The target was a helix-hairpin-helix DNA-binding motif class 1 domain-containing protein from Chloroflexota.

Target sequence: MTQFVVGAVGDTDQELLSLSSRLYRHYELTRAYYSGFSPVIQTPFENLPATDPLREHRLYQASFLLRDYGWKVEDLPFLSDGNMELALDPKRAWAERYLREAPVEIMTARREQLLRVPGIGPVGADAILKARRQGHLTDLSHLRQLNIRAPEQAAPYILLDGHRPAMQMNLFT

Starting nanobody, numbered sequentially along its chain: QLQLVESGGGLVQAGGSMRLSCAASRNVGDDTLGWHRQAPGKQRELVAKIFRGANEYADSVKGRFTISRDNTKNTVYLQMNSLKVEDTAVYYCAADDFRDDDYYWGQGTQVTVSS

Predicted complex (target, then binder):
Amino acid sequence: MTQFVVGAVGDTDQELLSLSSRLYRHYELTRAYYSGFSPVIQTPFENLPATDPLREHRLYQASFLLRDYGWKVEDLPFLSDGNMELALDPKRAWAERYLREAPVEIMTARREQLLRVPGIGPVGADAILKARRQGHLTDLSHLRQLNIRAPEQAAPYILLDGHRPAMQMNLFT
Amino acid sequence: QLQLVESGGGLVQAGGSMRLSCAASRNVGDDTLGWHRQAPGKQRELVAKIFRGANEYADSVKGRFTISRDNTKNTVYLQMNSLKVEDTAVYYCAADDFRDDDYYWGQGTQVTVSS
């Protein structure tokens, strides 16, 4: 039984997520050893005061990037005050900073690069890796055939066999 | 896999009210749930979304529409009041599973607001 001490760190998102990153690394190792005896504690942020539900949601999303995507705290898109913006989820906020001008080539990218793309998760990344061995992925319909259900979310951030996907101008986003 | 089934659409007079429901095939307490709409000849647009206590609304529906959820029924609702002809569209339920970066759509329900 491992006790979490949540809230002993200051209030910035960077401080909270640095603690979360250490706890996930330690907790997963401890849990693999003792998992037969206790229920899983979902996140270290579950017990935080709900002063802003959107901030809680962004922290929750970032914690999945750390835990399940192998992101490091240094990868998270903190503003100068140590907090993340609320307008975009952290994965999209990172992609807006780094992938607009350096899009990920679907035909050659490594798995960890595919996982940086909004709309591409672990299942989608593995499907891409498998499918590109058998043919060229040249338009968004090919991604939809791989059960990437909203490929338009990925479209601003990728190349398909060297070409940017055709993108609709969305006047209402 | 997640299936979403919308219900509650139909014809309503301008100024009227309507409640849409969306039933999910699994627990969706950790998903962001939402409603989008697509009018004829228009692109699909976000109407409202909810994650736990965090709600967001498109400017065009603020004050008129309310999103809510019942986690015991795995159901999300859209209460639409003061309906306008411009609200006529097919309304789609959506779920965003951030853990797998996976996004699910329902089949849609037609809402028609007559003048």

All structures and binding changes were predicted by computation, and none was confirmed by measurement.

## Round 1: R99I and D101E

R99I and D101E, within the binder's CDR3, had a neutral predicted influence on binding. R99 had rested against target F64, whereas I99 met target Q61, L65 and K91. D101 had formed a salt bridge with target K91 and a hydrogen bond to the target's G119 backbone; E101 only grazed target R149. The binder adopted a different pose, which may have offset those losses. The starting design remained the reference.

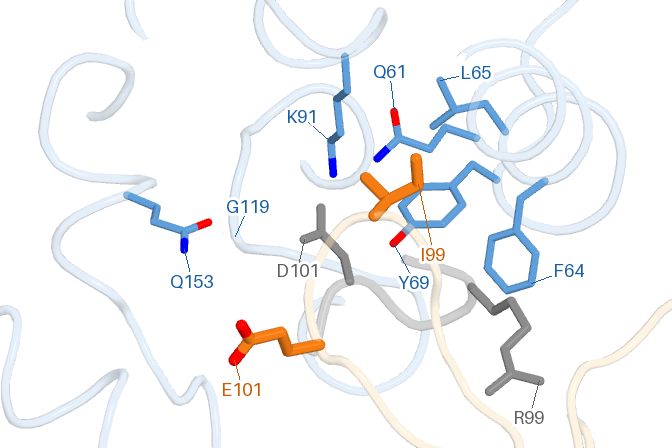
R99I and D101E with target Q61, F64, L65 and K91, showing old side chains in gray, new ones in orange and target residues in blue. These views use one predicted model apiece and draw its polar contacts as dashes; the text goes by what most predictions agree on, which may be fewer bonds.

## Round 2: D30F

Our calculations indicated that D30F, in CDR1, strongly disfavored complex formation. D30 had lain against target Y60 and hydrogen-bonded to it, and the variant had no reliable pose. Phenylalanine's bulk, or its inability to make that bond, may have been responsible. The edit was dropped.

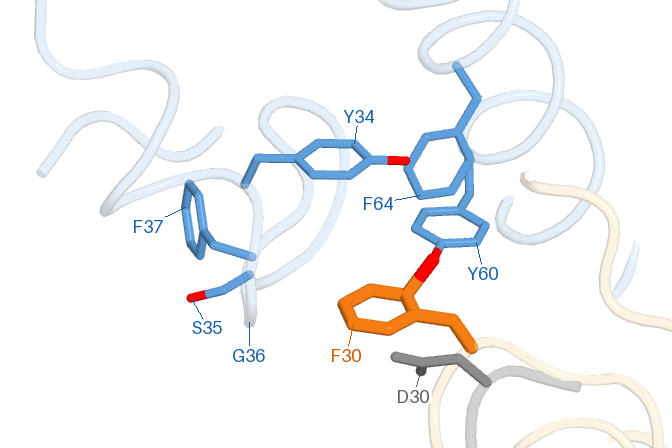
D30F with target Y60 and F64.

## Round 3: R99Y and D100M

What R99Y with D100M did to predicted binding was reduce it sharply, so the reference stayed. In CDR3, R99 had contacted target F64, while D100 only brushed target Y69, G121 and P122. The variant could not be placed confidently, and neither replacement of a charged side chain could be blamed alone.

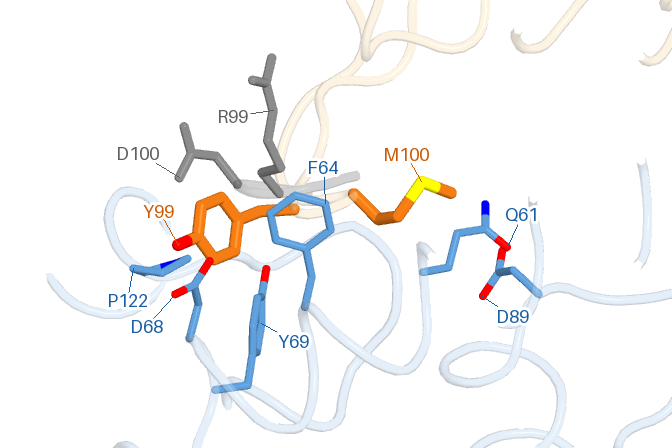
R99Y and D100M laid onto the earlier pose, with target F64, D68, Y69 and P122.

## Round 4: F98K and Y103D

F98K and Y103D, both in CDR3, were predicted to strongly disfavor binding and were discarded. The F98 ring had nestled among target Q61, F64, L65, D89 and K91, and Y103 had leaned on target A150. No dependable pose emerged. Charges plausibly suited these partly nonpolar surfaces poorly, especially a lysine beside target K91.

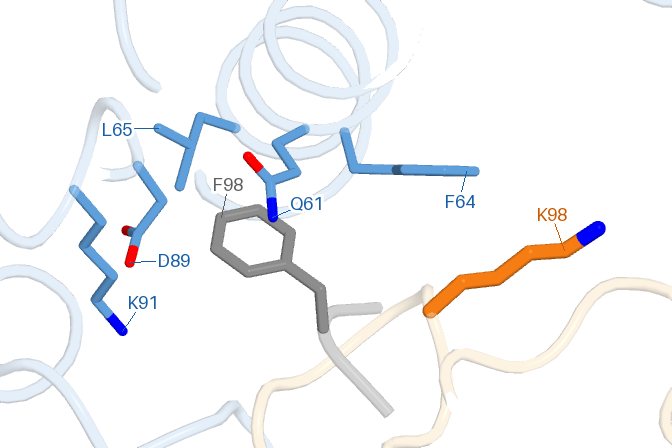
F98K with target Q61, F64, L65, D89 and K91.

## Round 5: E56V and F98Q

The calculations indicated that E56V with F98Q disfavored complex formation, leaving the reference unchanged. Binder E56, in CDR2, had skimmed target L54 and R58, and valine made no lasting contact. In a shifted pose, Q98 kept only target F64 of the ring's former partners. Lost aromatic packing seemed the likelier cause, although the edits were not separated.

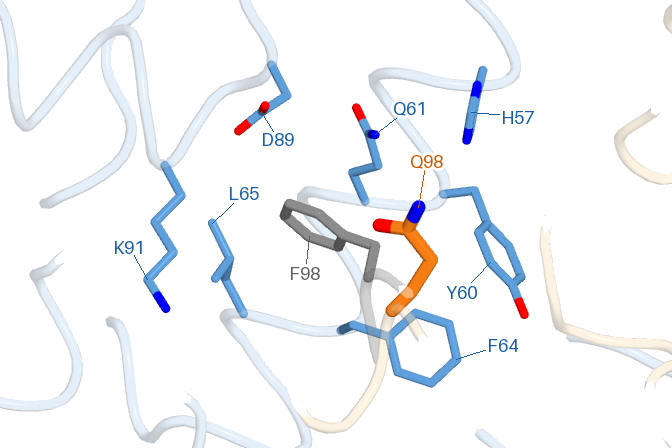
F98Q with target Q61, F64, L65, D89 and K91.

## Round 6: R52N and D101L

Relative to the reference, R52N with D101L greatly reduced predicted binding and was set aside. R52, in CDR2, had paired with target E56, and D101 with target K91. Neither neutral replacement could form a salt bridge, which may explain why no convincing pose was found.

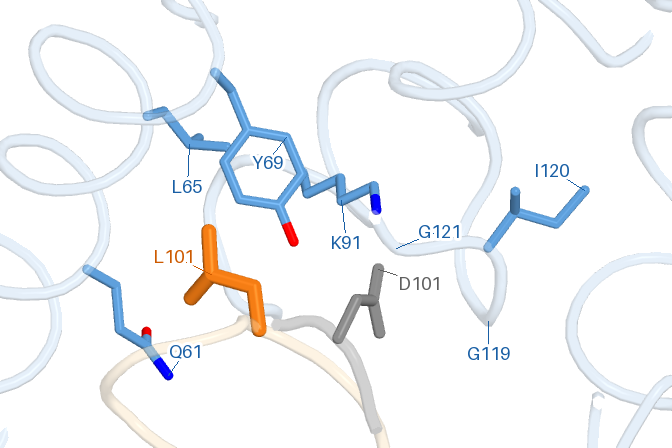
D101L with target K91, G119 and I120.

## Round 7: G53R and D100N

G53R in CDR2 and D100N in CDR3 were predicted to favor binding, and this variant became the reference. G53 had scarcely reached target P53. Arginine packed against that proline and formed a salt bridge with target E56, while binder R52 lost its bridge to the same residue. N100 kept the aspartate's faint contacts with target Y69, G121 and P122. The clearer structural change was at binder position 53, but either edit could have contributed.

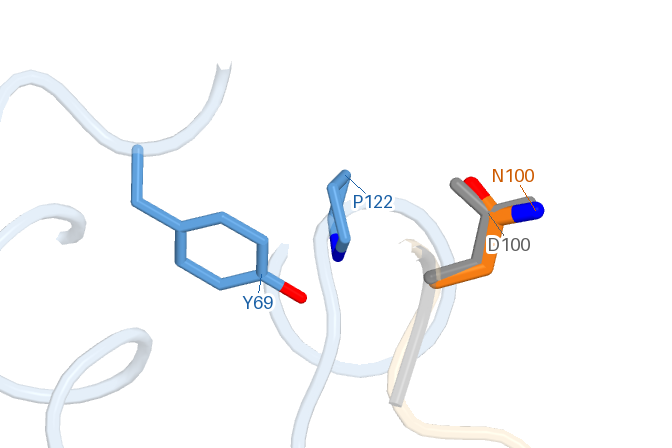
D100N with target Y69 and P122.

## Round 8: D101L and Y103S

Our calculations indicated that D101L with Y103S strongly disfavored complex formation, and neither was kept. The pose was uncertain. Leucine lacked the carboxylate that had engaged target K91 and the target's G119 backbone, and serine offered less surface than tyrosine to target A150. Both D101L variants had now fared badly, implicating that edit without isolating it.

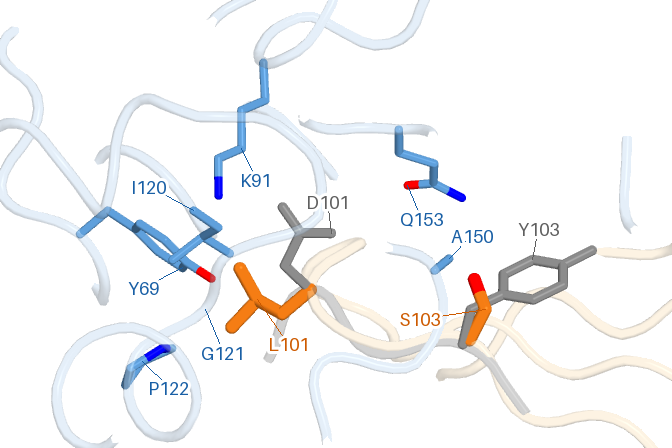
D101L and Y103S laid onto the earlier pose, with target K91, I120 and A150.

## Round 9: A54R

What A54R did to predicted binding was improve it, and the edit was carried forward. This CDR2 alanine had touched only target P53. Arginine also reached target L54 and hydrogen-bonded to target H57, suggesting that a long side chain with a polar tip suited this helix. Elsewhere, binder D30, R99 and D102 gained packing against target F64, D68 and R149, respectively.

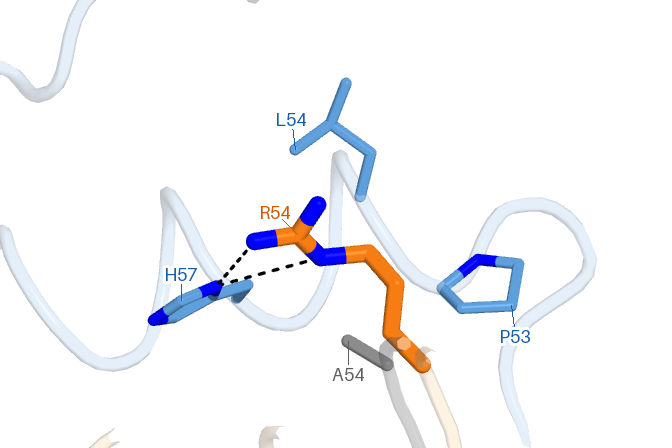
A54R with target P53, L54 and H57.

## Round 10: G29I and Y103I

G29I in CDR1 and Y103I in CDR3 were predicted to strongly favor binding, giving a new reference. Their own contacts did not explain this: binder position 29 made no stable contact before or after, and position 103 went from grazing target R149 to grazing both R149 and A150. The benefit may have been indirect, through loop shape. Binder T32 regained a hydrogen bond to target H57, binder R54 packed against that histidine, and the binder's F98 backbone hydrogen-bonded to target Y69.

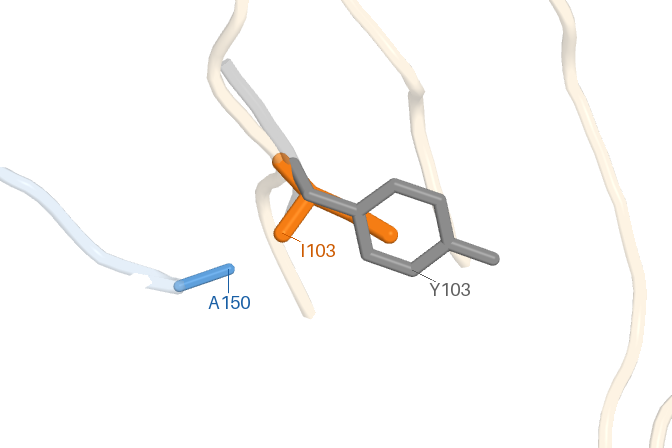
Y103I with target A150.

## Round 11: F51V and Y104F

The calculations indicated that F51V with Y104F strongly disfavored complex formation, so the reference held. F51, in CDR2, had spanned target H57 and Y60, but valine reached only H57, and binder T32 and R54 lost their hydrogen bonds to it. New framework contacts with target L171 and F172 evidently did not compensate. In CDR3, F104 preserved the tyrosine's packing against target R149, making F51V the likelier cause.

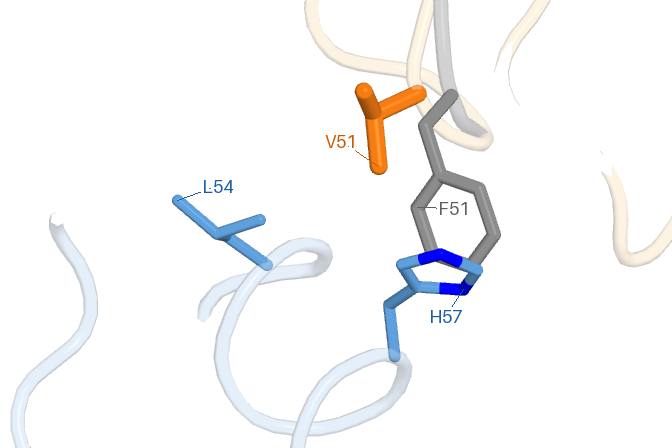
F51V with target L54 and H57, the old binder laid onto the new pose.

## Round 12: F51T

Relative to the reference, F51T alone sharply reduced predicted binding and was rejected. No trustworthy pose remained. Threonine was probably too small and polar to replace a ring lying against target H57 and Y60.

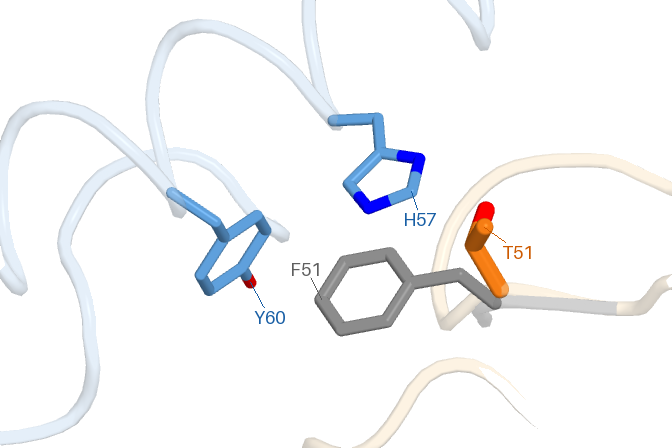
F51T laid onto the earlier pose, with target H57 and Y60.

## Round 13: R54V

R54V, within CDR2, was predicted to disfavor binding, so arginine stayed. Valine kept the contact with target P53 but lost target L54 and H57, including the hydrogen bond. Those interactions apparently outweighed any repulsion between the arginine and nearby target R58.

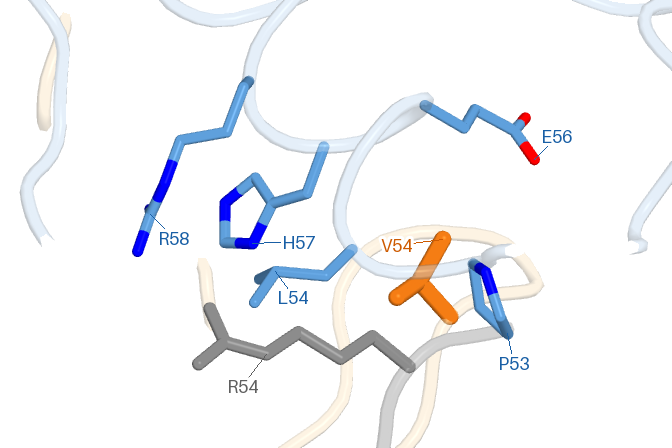
R54V with target P53, L54, H57 and R58.

## Round 14: R54G and Y104Q

Our calculations indicated that R54G with Y104Q strongly disfavored complex formation, and both were dropped. Glycine gave up target L54 and H57 and hardly met target P53. Binder F51 lost target Y60, and the backbones of binder F98 and D101 lost their hydrogen bonds to target Y69. Q104 still lay against target R149 and added a hydrogen bond, so the missing arginine seemed more important, though losing the ring may also have mattered.

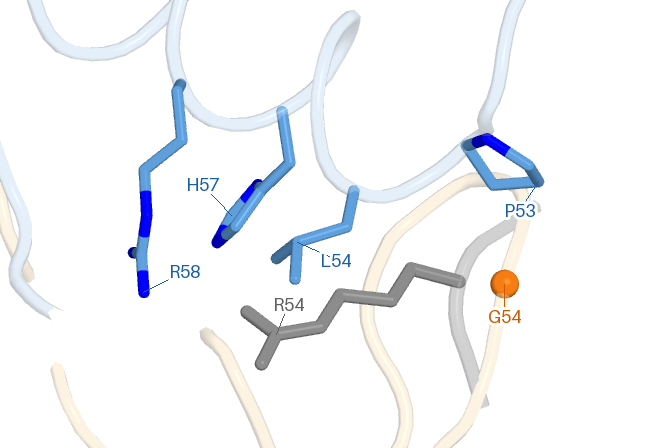
R54G with target P53, L54, H57 and R58.

## Round 15: F51Y and D101Y

What F51Y with D101Y did to predicted binding was reduce it greatly, and the reference stood. D101 had bridged to target K91 and R92 and bonded to the target's G119 backbone. Tyrosine there removed the charge, while Y51 added a hydroxyl that may have crowded target H57 and Y60. With paired edits and no reliable pose, the effects could not be separated.

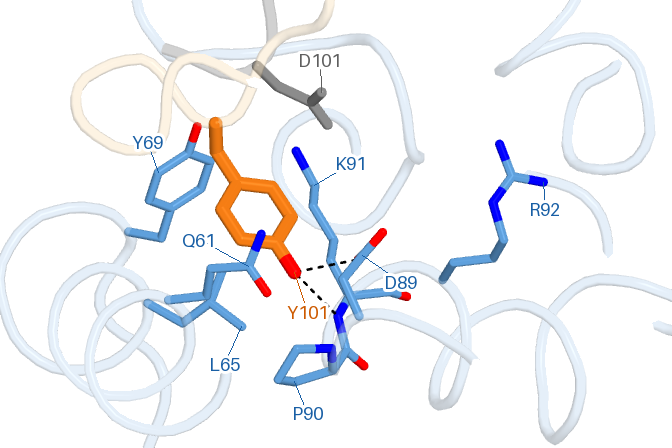
D101Y with target Y69, K91 and R92.

## The resulting design

The best design came from round 10 and carried G29I, G53R, A54R, D100N and Y103I. Its predicted binding was far better than that of the start.

Final sequence: QLQLVESGGGLVQAGGSMRLSCAASRNVIDDTLGWHRQAPGKQRELVAKIFRRRNEYADSVKGRFTISRDNTKNTVYLQMNSLKVEDTAVYYCAADDFRNDDIYWGQGTQVTVSS

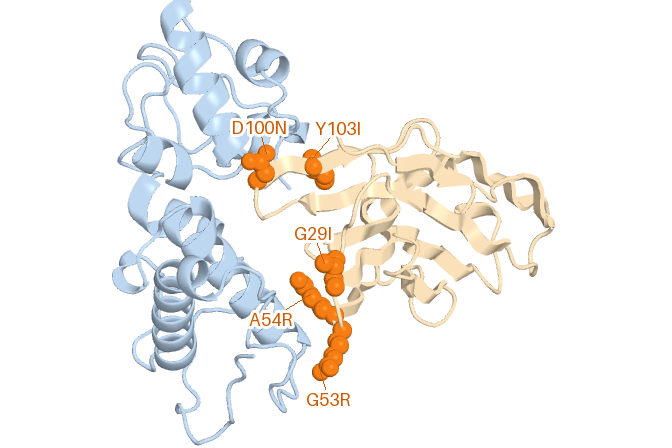
The final complex, with the target in pale blue, the binder in pale orange and side chains that differ from the start as orange spheres.

## What the predictions favored

Along the target's helical surface from P53 to Y69, the predictions favored phenylalanine at binder position 51, against target H57 and Y60, and at binder position 98, among target Q61, F64 and L65. At binder position 54 they preferred arginine, long enough to hydrogen-bond to target H57 alongside binder T32.

Charge pairing completed the modelled interface: binder D101 with target K91 and R92, binder D102 with target R149, binder R99 with target D68, and binder R52 with target E46. None of these was tested alone. Likewise, binder R53 with N100, and I29 with I103, were favored only as pairs.

The predictions argued against shrinking binder residues 51 or 54 and against phenylalanine at 30. Less directly, they disfavored polar replacements at binder position 98 and uncharged ones at 101, where the only tolerated substitute was glutamate, together with R99I and in a different pose.